The target is the transcription termination/antitermination protein NusG, from the Terrabacteria group.

Target sequence: MKRWYIVTTYSGYENSVKQDLERRRESMNMTDLIYQVLVPEEIKEVVDKKGKKKEKVEKLFPGYVFVEMEVEDEMDEDAWFMVRNTPKVTGFLGSSGGGTKPVAVPKDEMDAILEKLGMIQKPVFDIYVGDKIEVAEGSFKGTIGEVSAVNQEKEVVTILIEIFGRMTPMEFPFNQVKKL

Starting minibinder: PPFFEDVENWSEEELEEFFEELQRELEYNRDFYSYEDLIEMLRLFVRVFLRLFRFRRRRRRRRQ

Predicted complex (target, then binder):
């Protein structure tokens, strides 16, 4: 069963931790243990001294990275160890350190957080893998991507988006996308 | 402690101030809270963010 965990980091390192976790997941063959890694962000519009409008990306939860993991007890220690030893990771939320098992966020609480963030909405029924869609809200508003997966149970769609020169799968709620 | 019960009735300015304070508390003082308290603070943070988003969405609709 997939569960969400909250990983703590030093402020400013959330995206590098995300990238390192994704890389180590691949290189250490843990793609069946570690799934989504989220760093929630918002885009704010600011005006510089010259009167030009600029977009500024700000972290909603500085020092926190959300990691979706599916782990069994015998194999869980390798995944926990890999995450904890990732540079700039300070630990798991709810763990006192020293080899204690990390505490998963209860599913109901995580679903409530995601729903309140507008990441869960009624499904857009006619969106399928291979469709091109536009992100209608959030940090990636206006971005066009190809659907790589649809999760009807969680009511999310995964698209490939270029981030920092890499094609990255990103999940968006059905209510934050529109079909082109 | 029931210190966050009335955020639904707060002004945009009060919500923005509280949002920033809660964000700092979660970032810099998380070691002072139990897991249960931190989860409640995260839920509250989400509620405050969503209230602020509602104000920002009203402004966006006026441009259409």
């Amino acid at each position: 069963m997939k569960r969400w965990y909250i990983v703590t980091t030093y402020s400013g390192y959330e995206n590098s931790v995300k990238q390192d976790l994704e890389r180590r997941r691949e290189s250490m063959n843990m793609t069946d243990l570690i799934y989504q890694v989220l760093v929630p962000e918002e885009i704010k519009e600011v005006v510089d001294k010259k009167g030009k409008k600029k977009e500024k990306v700000e972290k909603l939860f500085p020092g926190y990275v959300f990691v979706e993991m599916e782990v069994e007890d015998e194999m869980d220690e390798d995944a926990w160890f890999m995450v904890r030893n990732t540079p700039k990771v300070t630990g798991f939320l709810g763990s006192s350190g020293g080899g204690t098992k990390p505490v998963a966020v209860p599913k109901d609480e995580m679903d409530a957080i995601l729903e309140k963030l507008g990441m869960i909405q009624k499904p857009v029924f006619d969106i399928y893998v291979g469709d091109k869609i536009e992100v209608a809200e959030g940090s990636f508003k206006g971005t066009i991507g190809e659907v790589s997966a649809v999760n009807q149970e969680k009511e999310v769609v995964t698209i490939l988006i270029e981030i920092f020169g890499r094609m990255t799968p990103m999940e968006f709620p059905f209510n934050q996308v529109k079909k082109l | 402690p029931p210190f966050f019960e009335d955020v639904e009735n707060w002004s945009e300015e009060e919500l923005e101030e509280f949002f920033e304070e809660l964000q700092r508390e979660l970032e810099y003082n998380r070691d002072f809270y139990s897991y249960e308290d931190l989860i409640e603070m995260l839920r509250l943070f989400v509620r405050v963010f969503l209230r602020l988003f509602r104000f920002r969405r009203r402004r966006r609709r006026r441009r259409q």

Nothing here is measured in a lab: every structure and every outcome is a computed prediction.

Problem: What does phenylalanine in place of Leu38, in the binder's second helix, do?

Solution: Predicted binding stays about the same. Leucine touches the target's Leu93, and the larger ring also reaches Ile6 and Tyr64. However, binder Leu26 stops packing against Tyr64, so gains and losses may cancel. The starting design remains the current lead.

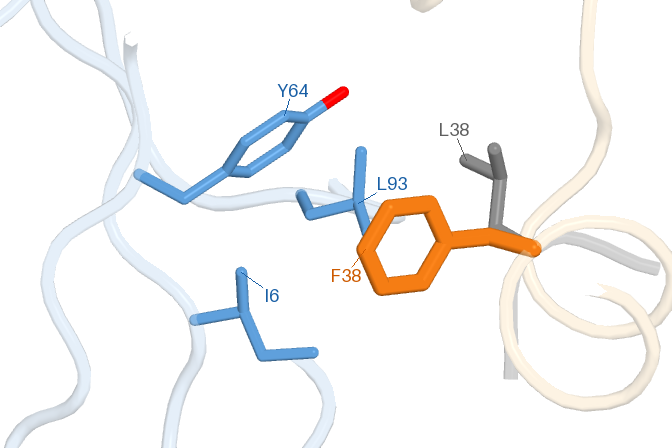
Phenylalanine in place of Leu38 near Ile6, Tyr64 and Leu93, with the old side chain gray, the new one orange and target residues blue. These views use one predicted model apiece and draw its polar contacts as dashes; a bond that most other predictions lack is treated as absent in the text.

Problem: How about proline in place of Arg30, in the binder's first helix?

Solution: This change is predicted to impair binding and is dropped. Arginine lies against the target's Thr8 and Tyr64 and hydrogen-bonds to the backbone of Thr9 and Gly63. Proline cannot donate those bonds and tends to disrupt helices, which may explain why the candidate has no reliable placement.

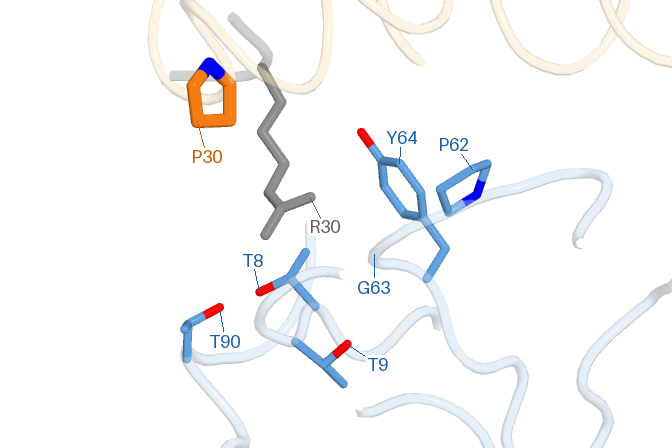
Proline in place of Arg30, overlaid on the earlier pose, near the target's Thr8, Thr9, Gly63 and Tyr64.

Problem: What happens with glutamine in place of Phe53, in the binder's second helix?

Solution: It is predicted to strengthen binding greatly, and this candidate becomes the current lead. Phenylalanine has no lasting target contact, and glutamine only grazes the target's Glu42. Elsewhere, binder Phe19 gains contact with target Leu60. A polar side chain may suit this charged edge better, but the contacts don't explain so large a gain.

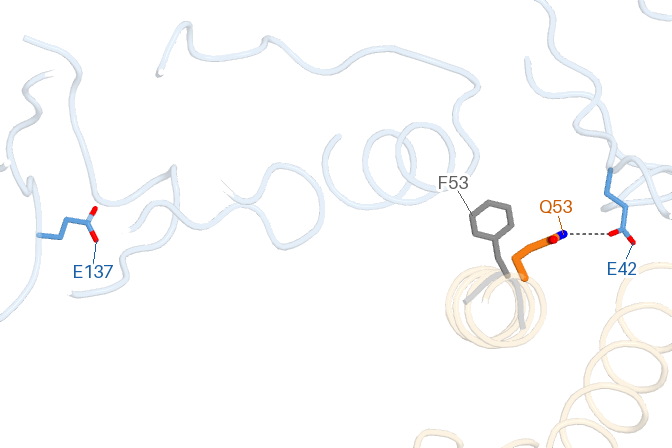
Glutamine in place of Phe53, with the target's Glu42 and Glu137.

Problem: What if the binder takes isoleucine in place of Arg30, phenylalanine in place of Val46 and alanine in place of Leu50, spanning both helices?

Solution: The combination is expected to hurt badly and is set aside. In the current lead, Arg30 hydrogen-bonds to the target's Thr9 backbone, Val46 rests on Leu117, and Leu50 touches Lys116. The candidate has no dependable pose. A lost bond, crowding and reduced packing are all plausible causes, and none can be singled out.

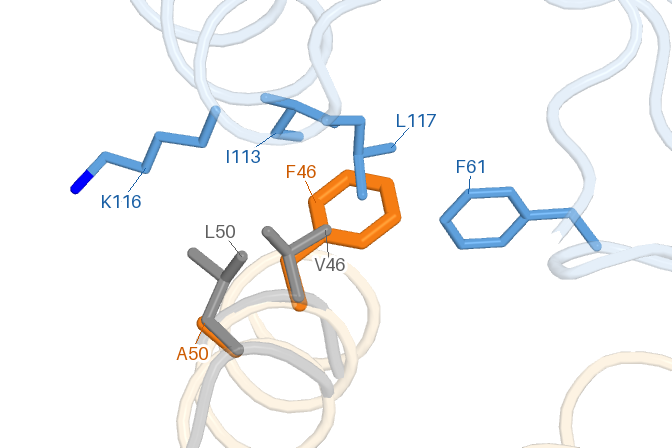
Phenylalanine in place of Val46 and alanine in place of Leu50, overlaid on the earlier pose, near the target's Phe61, Ile113, Lys116 and Leu117.

Problem: What comes of leucine in place of Phe49, in the binder's second helix?

Solution: The change is predicted to weaken binding, so it is not kept. The ring spans the target's Glu42, Leu60 and Leu117, whereas leucine reaches only Leu60. Binder Phe19 also loses its contact with Leu60. With these neighbors, the smaller side chain probably covers too little surface.

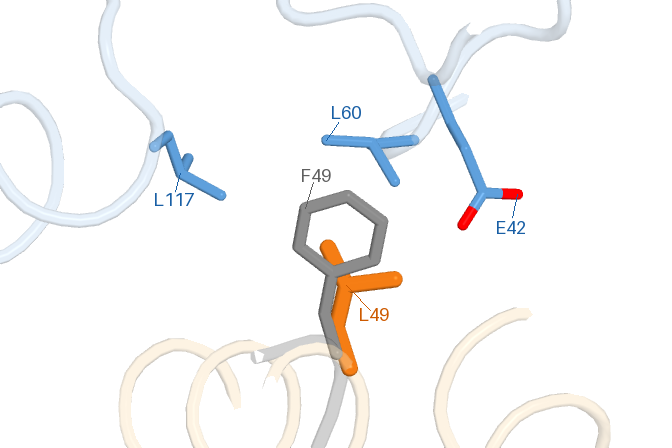
Leucine in place of Phe49, with the target's Glu42, Leu60 and Leu117.

Problem: Farther along that helix, how does tyrosine in place of Arg56 fare?

Solution: It is expected to hurt, and arginine stays. Arginine forms a salt bridge with the target's Glu42, despite the like charge of target Lys44 nearby. Uncharged tyrosine makes no lasting contact, so the likely cost is losing that attraction with nothing in return.

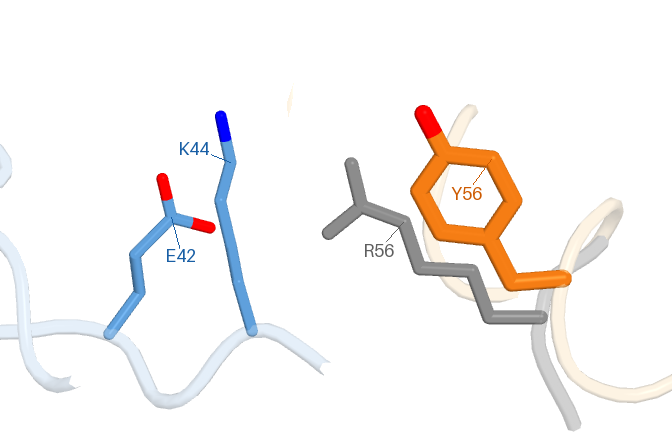
Tyrosine in place of Arg56, with the target's Glu42 and Lys44.

Problem: What about tryptophan in place of Tyr35, tyrosine in place of Ile39 and asparagine in place of Arg56, all in the binder's second helix?

Solution: Predicted binding is essentially unchanged, and the current lead stands. Tryptophan keeps the packing on the target's Leu93, Gly94 and Val103 but loses the hydrogen bond to the Ala104 backbone. The new Tyr39 retains contact with target Val105 and adds a hydrogen bond to Glu109, while asparagine gives up the Glu42 salt bridge. These effects may offset one another.

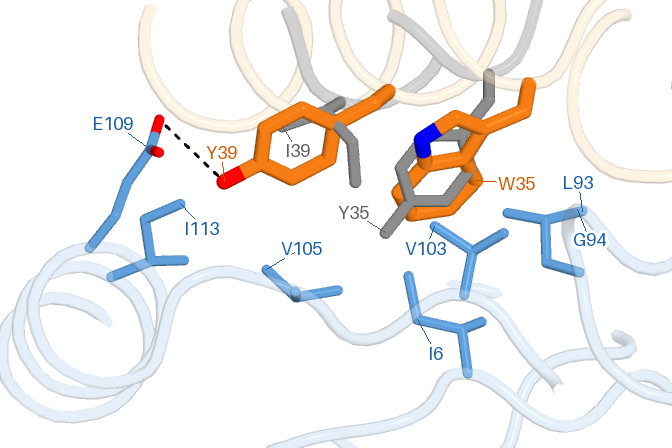
Tryptophan in place of Tyr35 and tyrosine in place of Ile39, near the target's Leu93, Gly94, Val103, Val105 and Glu109.

Problem: How does proline in place of Arg30 do now that the binder carries Gln53?

Solution: Once more it is predicted to impair binding and is dropped. This time the candidate has a pose, in which proline merely brushes the target's Tyr64 and Leu93. The packing on Thr8 and the hydrogen bond to Thr9 are gone, supporting the idea that this spot needs arginine's reach and hydrogen bonding.

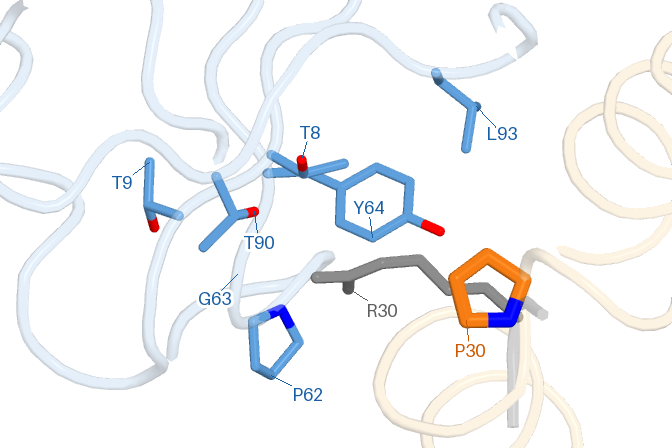
Proline in place of Arg30, near the target's Thr8, Thr9, Tyr64 and Leu93.

Problem: What follows from asparagine in place of Arg43, in the binder's second helix?

Solution: It makes little predicted difference and is not adopted. Both side chains touch the target's Ile113, suggesting that this contact requires neither arginine's length nor its charge.

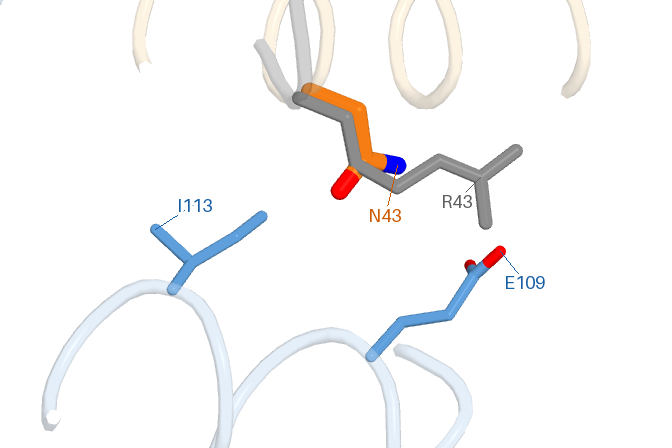
Asparagine in place of Arg43, with the target's Glu109 and Ile113.

Problem: What is the effect of alanine in place of Glu17, in the binder's first helix?

Solution: The change is expected to be neutral, and the current lead holds. Neither residue makes a lasting contact with the target, so removing the charge probably leaves the interface undisturbed.

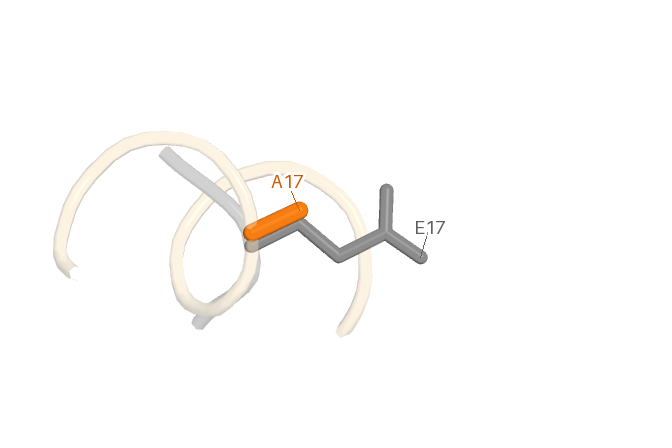
Alanine in place of Glu17, with no target residue close enough to draw.

Problem: And tyrosine in place of Leu26, in the same helix?

Solution: This is predicted to weaken binding sharply and is discarded. Leucine nestles against the target's Tyr64, and its backbone hydrogen-bonds to that residue. With tyrosine, no trustworthy pose emerges. The longer, rigid side chain may not fit where the helix approaches the target so closely.

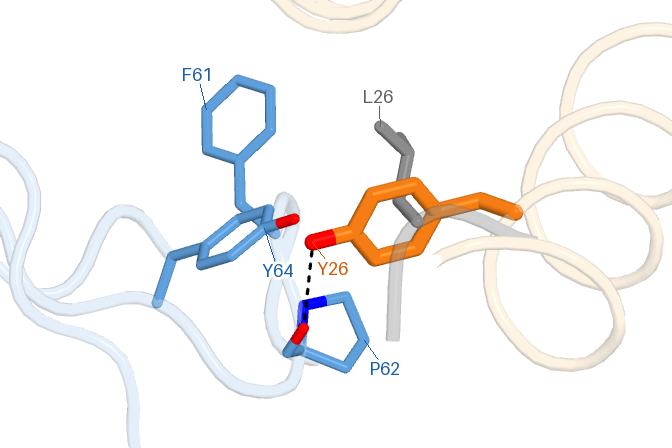
Tyrosine in place of Leu26, with the target's Phe61, Pro62 and Tyr64.

Problem: What does phenylalanine in place of Tyr35, at the start of the binder's second helix, do?

Solution: It is predicted to improve binding, making this candidate the current lead. Removing the hydroxyl sacrifices the hydrogen bond to the target's Ala104 backbone. The ring still lies on Leu93, Gly94 and Val103, and now packs against Ala104 and Val105 too. This largely nonpolar patch seems to reward close packing more than that bond.

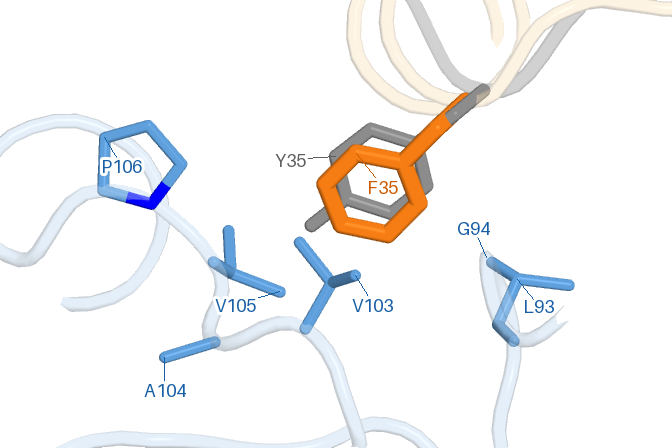
Phenylalanine in place of Tyr35, near the target's Leu93, Gly94, Val103, Ala104 and Val105.

Problem: What happens with methionine in place of Leu42, leucine in place of Phe49 and leucine in place of Arg54, all in the binder's second helix?

Solution: Together they are expected to help, and all three enter the current lead. Leu42 touches only the target's Phe61, while flexible methionine also reaches Ile6, Tyr64, Phe66 and Ile113. Binder Leu49 again keeps only Leu60, and position 54 has no lasting contact either way. Since Leu49 alone is unfavorable in an earlier design, methionine filling this hydrophobic pocket is a plausible explanation, but no candidate isolates it.

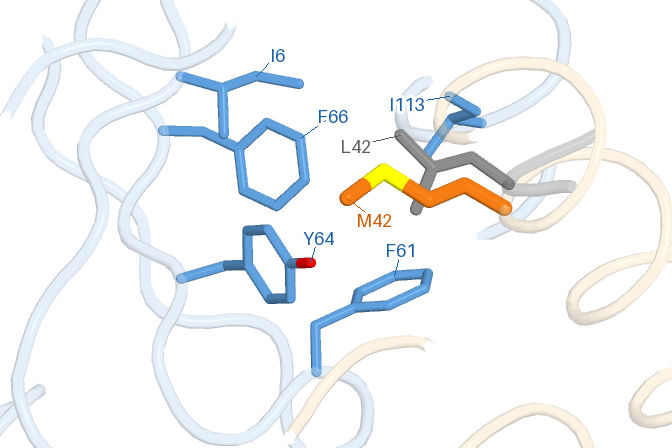
Methionine in place of Leu42, with the target's Ile6, Phe61, Tyr64, Phe66 and Ile113.

Problem: One helical turn onward, how does leucine in place of Val46 fare?

Solution: It is predicted to impair binding, so valine stays. Valine sits against the target's Ile113 and Leu117, whereas leucine meets Phe61, Glu109 and Ile113. The binder shifts, and its Phe35 loses contact with target Leu93 and Val103. The extra bulk appears to push the helix out of position.

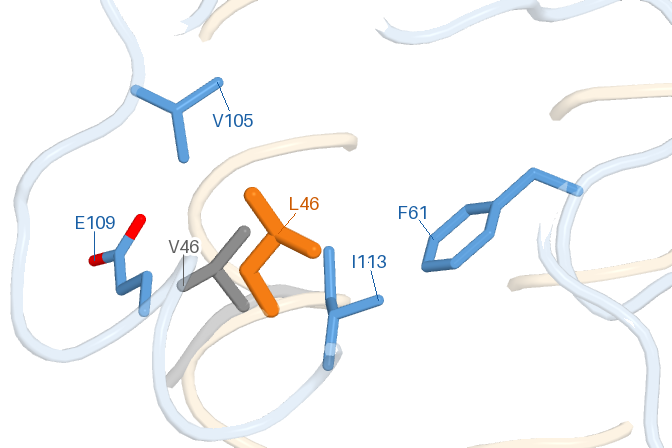
Leucine in place of Val46, with the old binder overlaid on the new pose, near the target's Phe61, Val105, Glu109 and Ile113.

Problem: What about alanine in place of Phe45, the binder residue next door?

Solution: Binding is predicted to hold about steady, and the change is not kept. The ring touches the target's Leu60 and Phe61, while alanine retains only Phe61. Binder Leu49 also covers Leu60 in the current lead, which may be why the ring is dispensable.

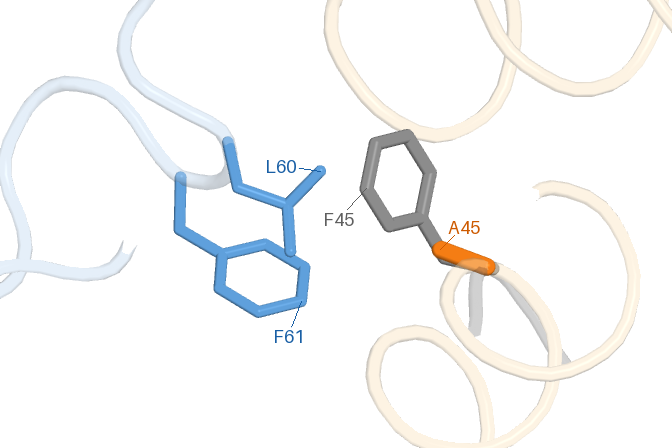
Alanine in place of Phe45, with the target's Leu60 and Phe61.

Problem: What comes of arginine in place of Glu20 and glutamine in place of Glu27, in the binder's first helix, plus threonine in place of Ser34 in the following loop?

Solution: The set is expected to hurt and is left behind. Glutamine preserves the hydrogen bond to the target's Ser11 and the packing on Pro62, and positions 20 and 34 have no lasting contacts before or after. Elsewhere, binder Leu26, Arg30 and Met42 lose packing or bonding with target Tyr64, Gly63 and Ile113, respectively. The contacts don't reveal which change is responsible.

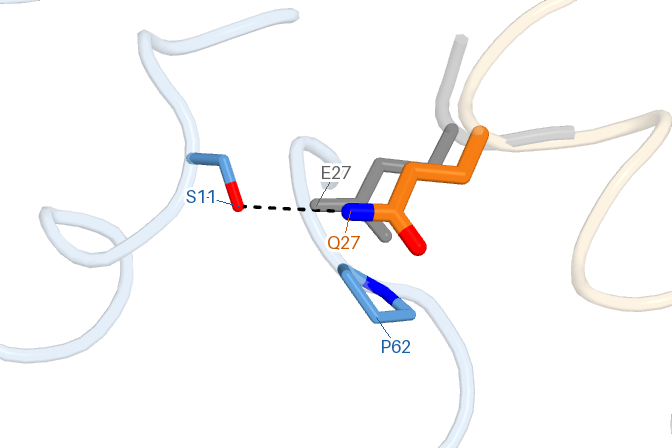
Glutamine in place of Glu27, with the target's Ser11 and Pro62.

Problem: What if the binder's second helix takes alanine in place of Met42, asparagine in place of Arg43 and phenylalanine in place of Val46?

Solution: A large weakening of binding is predicted, and the candidate is dropped. It has no reliable pose. Alanine is too short to fill methionine's pocket, asparagine cannot keep the salt bridge Arg43 makes with the target's Glu109 in the current lead, and phenylalanine may crowd Ile113 and Leu117. Asparagine alone is tolerated in an earlier design, which casts suspicion on the other two without separating them.

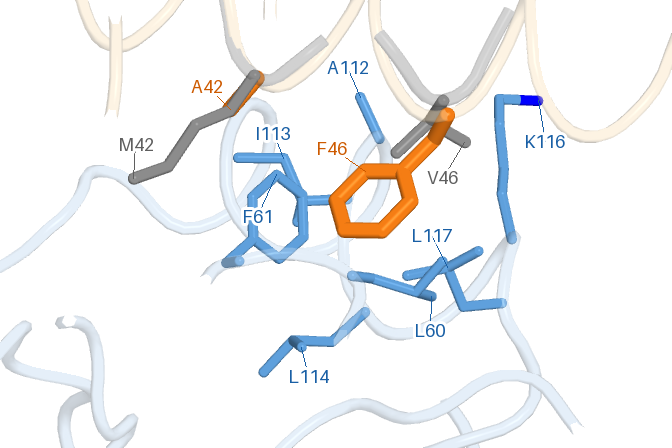
Phenylalanine in place of Val46 and alanine in place of Met42, overlaid on the earlier pose, near the target's Leu60, Phe61, Ile113 and Leu117.

The best design overall carries Phe35, Met42, Leu49, Gln53 and Leu54. It is predicted to bind far better than the start, with a confidently modelled interface.

Final sequence: PPFFEDVENWSEEELEEFFEELQRELEYNRDFYSFEDLIEMMRLFVRVLLRLQLFRRRRRRRRQ

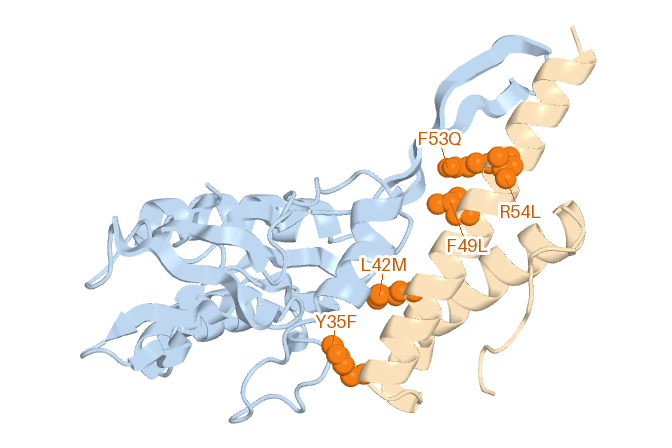
The final complex, with the target pale blue, the binder pale orange and side chains that differ from the start as orange spheres.

The predictions favor a binder with a hydrogen-bonding first helix and a well-fitted, mostly nonpolar second helix. On the first, Gln23 bonds to the target's Lys59 and Leu60 backbone, Glu27 to Ser11, and Arg30 to the Gly63 backbone, while Leu26 fits against Phe61 and Tyr64.

On the second, the favored pattern is a nonpolar ring at 35 over the target's Leu93, Gly94, Val103 and Val105, and compact valine at 46 against Ile113 and Leu117. Flexible methionine at 42 appears to suit the pocket around target Phe61, though it is tested only alongside other changes. Near the target's Glu42, the predictions prefer glutamine at 53 and arginine at 56 to the aromatic alternatives. Binder positions 17, 38, 43 and 45 look more forgiving.

The predictions argue against proline at 30, extra bulk at 26 or 46, and leucine at 49 without accompanying changes.